The target is a Nif11 domain-containing protein from Synechococcales.

Target sequence: MASDQFYLFAALASFSTEIQEKLRRVQTPEAILEIAAQHGYEITLEQLSYYADRLNGEHWIWVNKGEAWRKRFFAKERQLDLQSA

Starting nanobody, numbered sequentially along the chain: QVQLQESGGGLVQAGGSLRLSCAASGSTLSGFVVGWYRQAPGKEREQVAGIDPNGRTVYADSVKGRFTISRDNDTVYLQMNSLKPEDTAVYYCAAARRNYYDPGSFDRYWGQGTQVTVSS

All structures and binding outcomes described here are computed predictions, not measurements.

## Mutant 1

V58->W + R108->L, in CDR2 and CDR3, sharply decreases predicted affinity relative to the starting nanobody, which remains the template (the best design so far). V58 lies against target L12, F15 and S16, whereas tryptophan keeps only L12. L108 reaches target F15 but gives up the arginine's hydrogen bond to S14. Either a poorly fitting indole or the lost bond could be responsible.

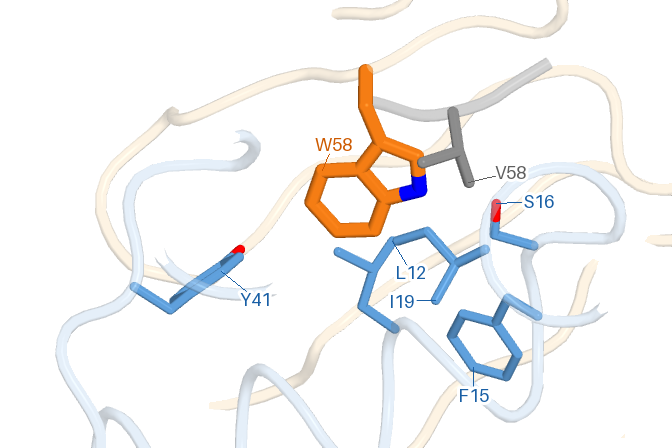
V58->W near target L12, F15 and S16, with the old side chain in gray, the new one in orange and target residues in blue. Only one of the repeated predictions is pictured each time, with dashes for its possible hydrogen bonds; some don't hold up in repeat predictions, and the text doesn't count them.

## Mutant 2

With N54->R + P103->V, in CDR2 and CDR3, predicted affinity decreases. Binder N54 only grazes target L8, and the arginine finds no stable partner. V103 packs against target Y7 and Y51 more fully than proline does. The contacts do not explain the decline, and neither substitution is kept.

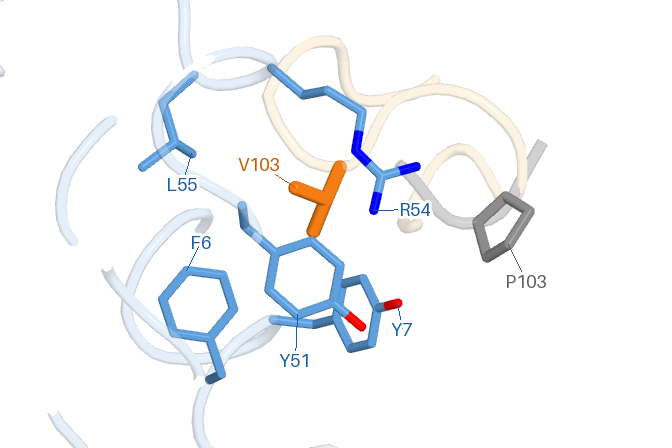
P103->V near target Y7, Y51 and R54, with the old binder laid onto the new pose.

## Mutant 3

R98->P in CDR3 decreases predicted affinity. Proline preserves the contact with target Y7 but cannot replace the salt bridge to D4. Binder P103 gains target F6, while binder F106 loses A10. The missing charge pair is a likely cause, although proline may also distort the loop. R98 stays.

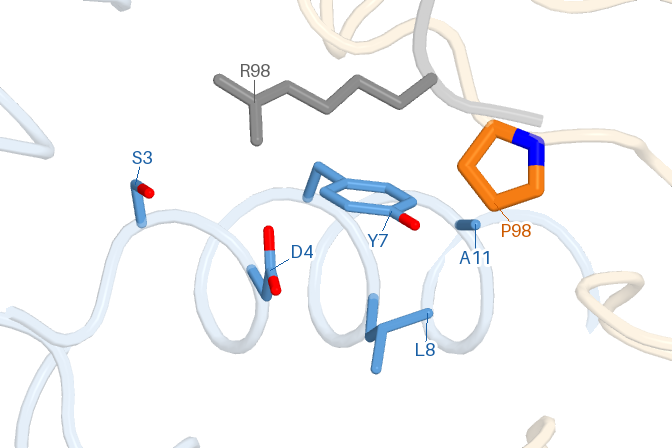
R98->P beside target D4 and Y7.

## Mutant 4

For S105->Y + F106->L, both in CDR3, predicted affinity increases. S105 has no persistent contact, whereas tyrosine packs against target R54, whose long, flat-ended side chain suits an aromatic partner. L106 covers target Y7, A10 and A11 as phenylalanine did, and binder V33 picks up L8. The added packing plausibly helps, but the gain cannot be assigned to either substitution alone. This mutant becomes the template.

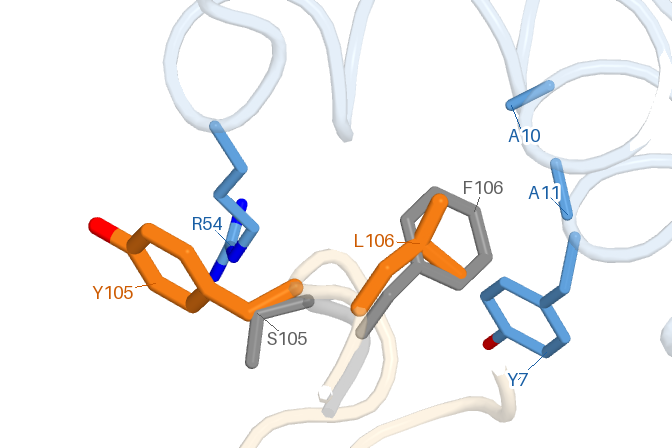
S105->Y + F106->L with target Y7, A10, A11 and R54.

## Mutant 5

A96->L in CDR3 increases predicted affinity. Alanine scarcely reaches target A11, while leucine packs against both A11 and F15. The longer aliphatic side chain probably fills unused space over this hydrophobic helix face. L96 joins the template.

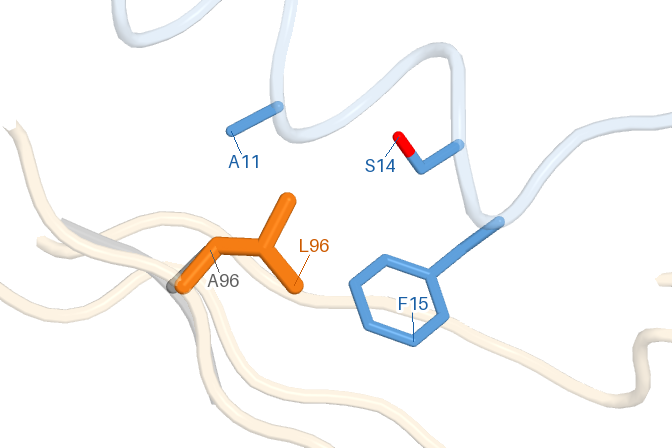
A96->L beside target A11, S14 and F15.

## Mutant 6

V33->T in CDR1 leaves predicted affinity essentially unchanged. Threonine retains valine's contacts with target A11, L12 and F15 but loses L8. The two side chains are similar in size and branching, so shape may matter more here than strict hydrophobicity. The template keeps V33.

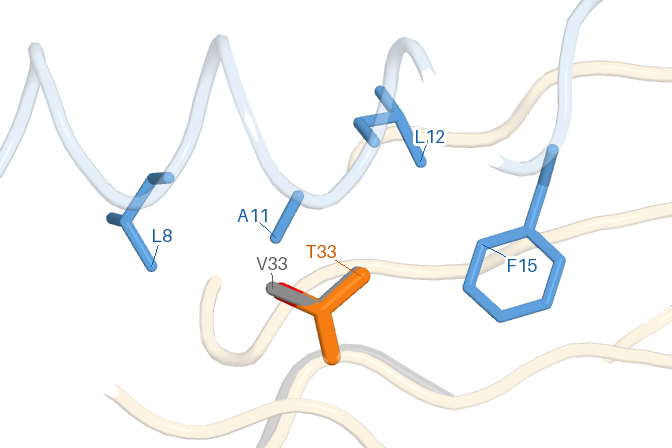
V33->T against target L8, A11, L12 and F15.

## Mutant 7

After P103->N in CDR3, predicted affinity is about the same. Proline only brushes target Y7, whereas N103 makes a backbone hydrogen bond to target R54, and binder G104 makes one to Y7. Meanwhile, the salt bridge between binder D102 and target R54 disappears. These gains and losses may cancel, and the substitution is not adopted.

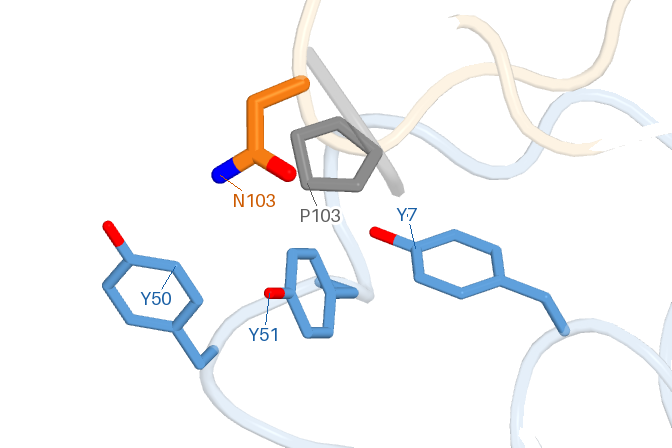
P103->N near target Y7, Y50 and Y51.

## Mutant 8

G35->V + I51->S, in CDR1 and CDR2, causes a large decrease in predicted affinity. In the template, G35 lightly touches target F15 and I51 lightly touches L12. The mutant cannot be placed reliably on the target, so its contacts are unknown. Valine might crowd F15, or serine might weaken the nanobody core that isoleucine usually supports at this position. Both are discarded.

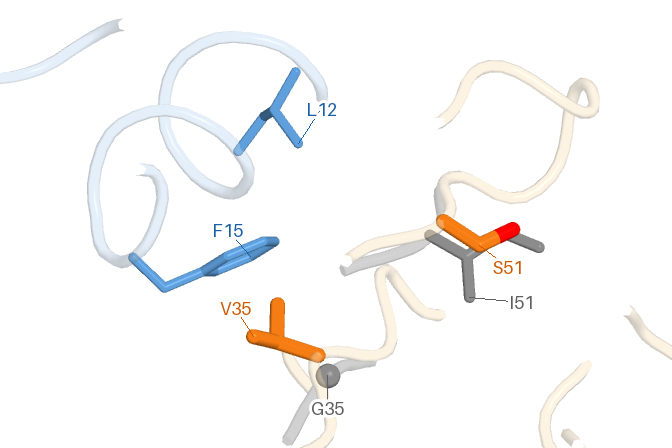
G35->V + I51->S with target L12 and F15.

## Mutant 9

L106->I in CDR3 has little effect on predicted affinity. Both isomers pack against target Y7, A10 and A11, and a new backbone hydrogen bond from binder L96 to Y7 brings no evident benefit. This patch seems to accept hydrophobic side chains of differing shape. L106 is retained.

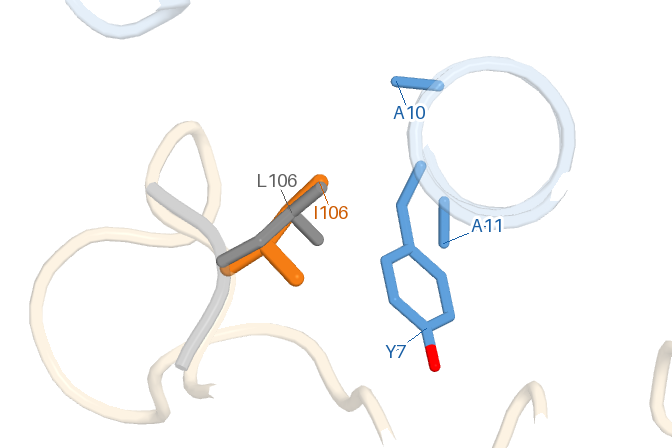
L106->I against target Y7, A10 and A11.

## Mutant 10

With G50->L + L96->F, in CDR2 and CDR3, predicted affinity decreases steeply. Template G50 sits just within reach of target L12 and F15, and L96 packs on A11 and F15. No trustworthy binding mode emerges for the mutant. Both substitutions add bulk around F15, so overcrowding is plausible, though their separate effects are unknown. The template stands.

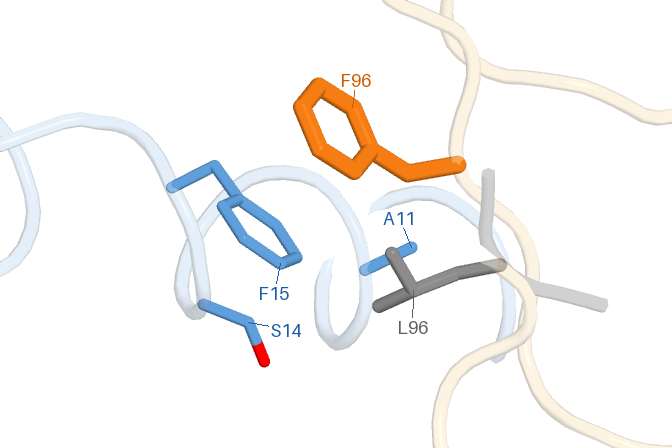
L96->F near target A11, S14 and F15.

## Mutant 11

G50->P + R97->S, in CDR2 and CDR3, decreases predicted affinity. P50 packs against target L12 and F15, which glycine merely skims. R97 has no lasting contact, and serine only grazes target Y7.

The surrounding interface shifts. Binder Y37 loses its hydrogen bond to the target S14 backbone, binder Q47 trades a bond to Q20 for packing on S16, and binder V58 moves from F15 toward E18. Binder L96 gains a backbone bond to Y7. Filling the space at position 50 may displace the target, although a contribution from S97 cannot be excluded. Neither is carried forward.

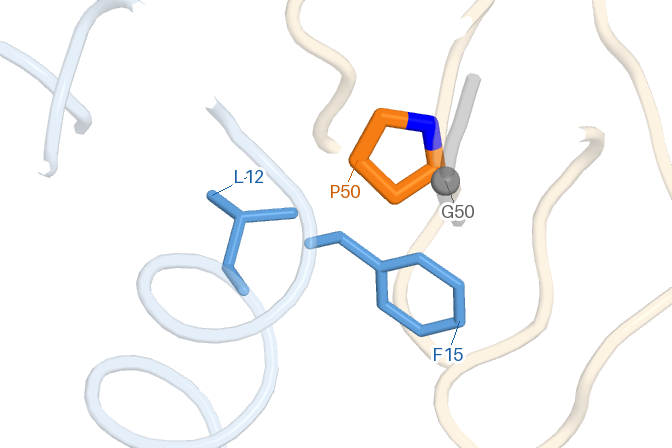
G50->P beside target L12 and F15.

## Mutant 12

Y101->R in CDR3 produces no appreciable change in predicted affinity. Neither side chain engages the target consistently, which probably explains the tolerance for a new charge. Binder P103 gains a backbone hydrogen bond to target R54 without apparent advantage. Y101 stays.

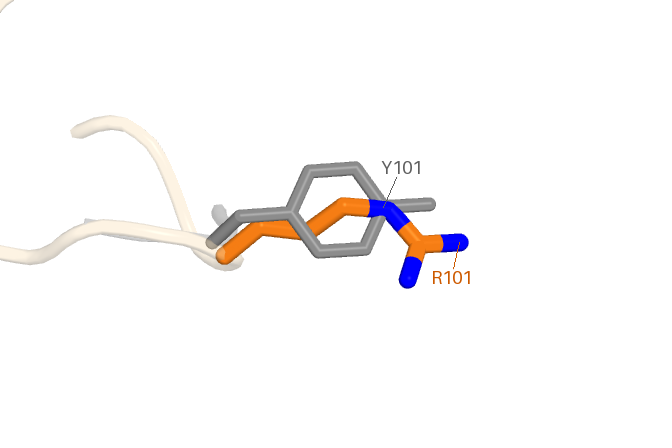
Y101->R, with no target residue close enough to be drawn.

## Mutant 13

For A94->V, at the base of CDR3, predicted affinity holds roughly steady. Alanine and valine both pack against target F15. There appears to be room for a slightly larger hydrophobic side chain but no reward for it, and the template keeps A94.

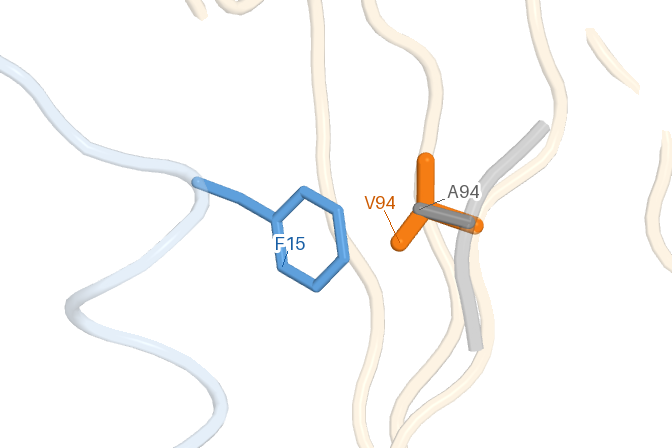
A94->V beside target F15.

## Mutant 14

D102->Y in CDR3 increases predicted affinity. Aspartate packs against target R54 and forms a salt bridge with it, whereas tyrosine makes no sustained target contact. Its neighbors engage instead: binder P103 packs on target Y51 and makes a backbone hydrogen bond to R54, and binder G104 makes one to Y7.

The loop may seat better without the aspartate. Similar hydrogen bonds bring no gain in mutant 7, however, so they are at most a partial explanation. Y102 enters the template.

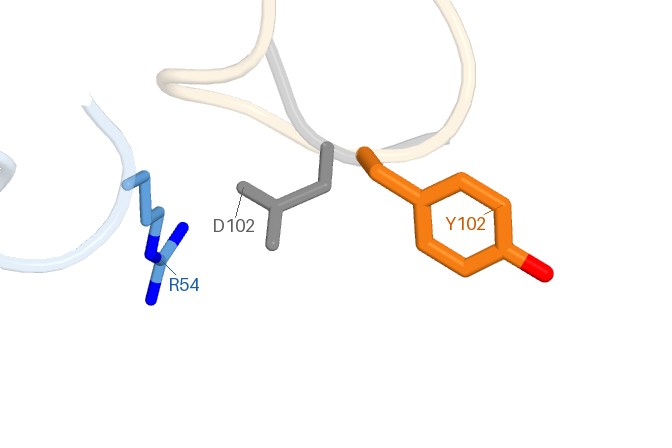
D102->Y near target R54.

## Mutant 15

R98->K in CDR3 leaves predicted affinity near that of the template. Lysine preserves both the salt bridge to target D4 and the packing on Y7, and also packs against D4. Taken with the decline for proline, this suggests that the position needs a long, positively charged side chain and that either basic residue serves. R98 remains.

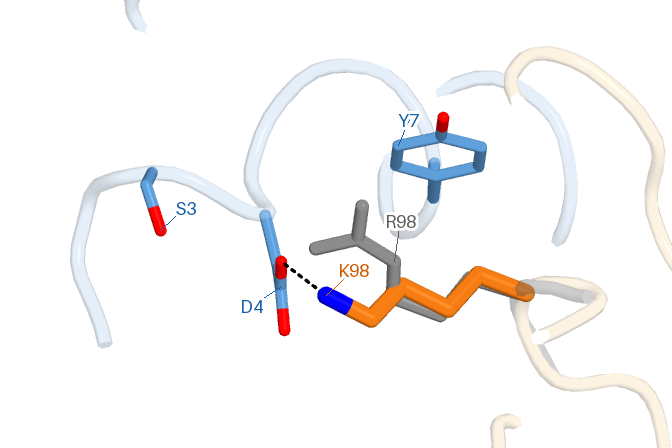
R98->K beside target D4 and Y7.

## Mutant 16

With V33->I in CDR1, predicted affinity decreases. Isoleucine touches the same target residues as valine (L8, A11, L12 and F15), so the contacts alone do not account for the result. Since threonine is tolerated, the site may be limited by size, with little room for an extra carbon. V33 is kept.

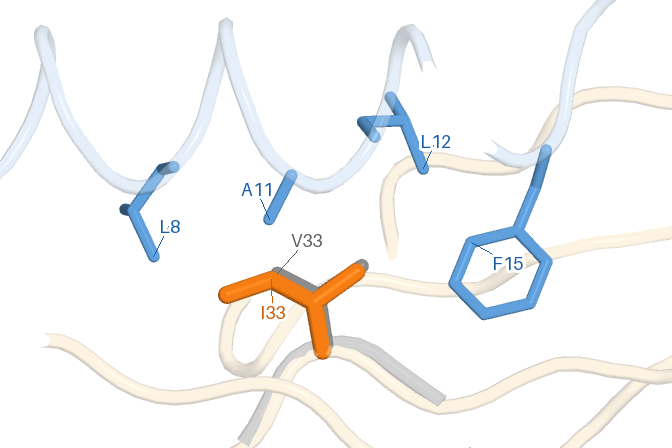
V33->I against target L8, A11, L12 and F15.

## Mutant 17

D52->I in CDR2 strongly decreases predicted affinity. Aspartate hydrogen-bonds to target Y41, whereas isoleucine cannot and packs on L12 instead. In CDR3, Y105 gains contact with target N56, but P103 and G104 lose their backbone bonds to target R54 and Y7. The bond to Y41 may therefore help to orient the whole nanobody, a role that hydrophobic packing does not seem to fill. The template is unchanged.

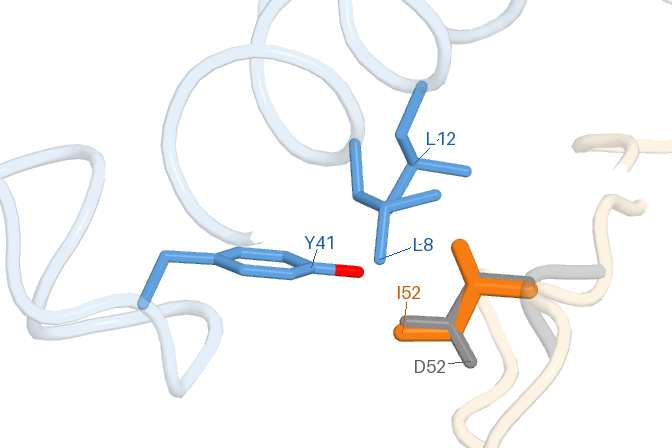
D52->I near target L8, L12 and Y41.

## Mutant 18

V33->I + G104->P, in CDR1 and CDR3, gives a large decrease in predicted affinity. I33 contacts target L8, A11 and L12 but no longer F15. P104 packs on target Y51 and L55 in place of glycine's backbone hydrogen bond to Y7. Binder Y37 also loses its bond to the target S14 backbone, A94 loses F15, and L106 loses A10.

The decline exceeds that for V33->I alone, suggesting that proline, with its rigid backbone and no amide hydrogen, adds a penalty of its own. Neither substitution is kept.

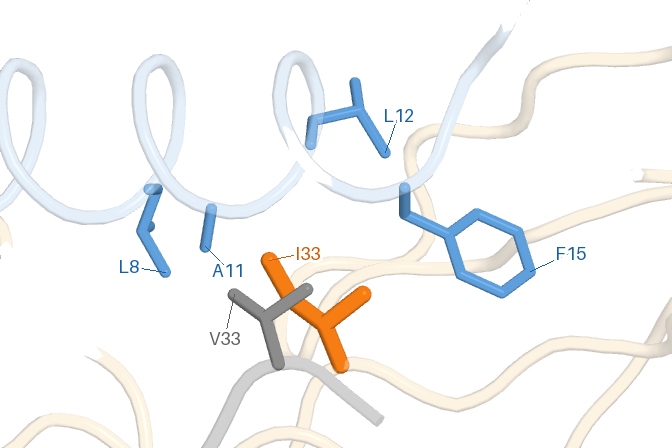
V33->I with target L8, A11, L12 and F15.

## Final design and target preferences

The best design is mutant 14, which carries A96->L + D102->Y + S105->Y + F106->L, all in CDR3. Its predicted affinity is far higher than that of the starting nanobody, and its interface is modelled with confidence.

Final sequence: QVQLQESGGGLVQAGGSLRLSCAASGSTLSGFVVGWYRQAPGKEREQVAGIDPNGRTVYADSVKGRFTISRDNDTVYLQMNSLKPEDTAVYYCAALRRNYYYPGYLDRYWGQGTQVTVSS

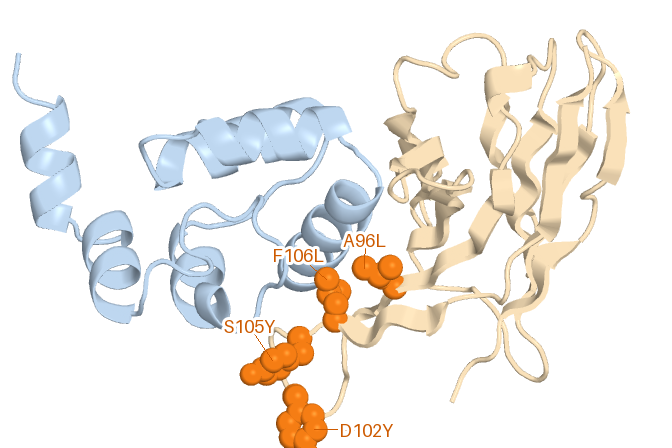
The whole final complex, with the target in pale blue, the binder in pale orange and side chains that differ from the start as orange spheres.

The predictions favor closely fitted hydrophobic cover for the helix face formed by target Y7, L8, A10, A11, L12 and F15. On the binder, this means a valine-sized residue at 33, valine at 58, alanine or valine at 94, leucine at 96, and leucine or isoleucine at 106, with P53 resting on target L8.

Around this patch, the predictions favor a hydrogen-bond acceptor at binder 52 for target Y41 and arginine or lysine at binder 98 for target D4. The final model also retains hydrogen bonds from framework Y37 and Q47 to target S14 and T17, and from binder R56 to the backbone of target H39 and G40, though these positions are untested. Near target Y51 and R54, the preferred loop has tyrosine at 102 and 105 and glycine at 104. A salt bridge to R54 appears dispensable, and position 101 tolerates a change of charge.

The predictions disfavor isoleucine at binder 33 or 52 and proline at 98. They also caution against added bulk at 35, 50 or 58, phenylalanine at 96 and proline at 104, although each of these is seen only alongside another substitution.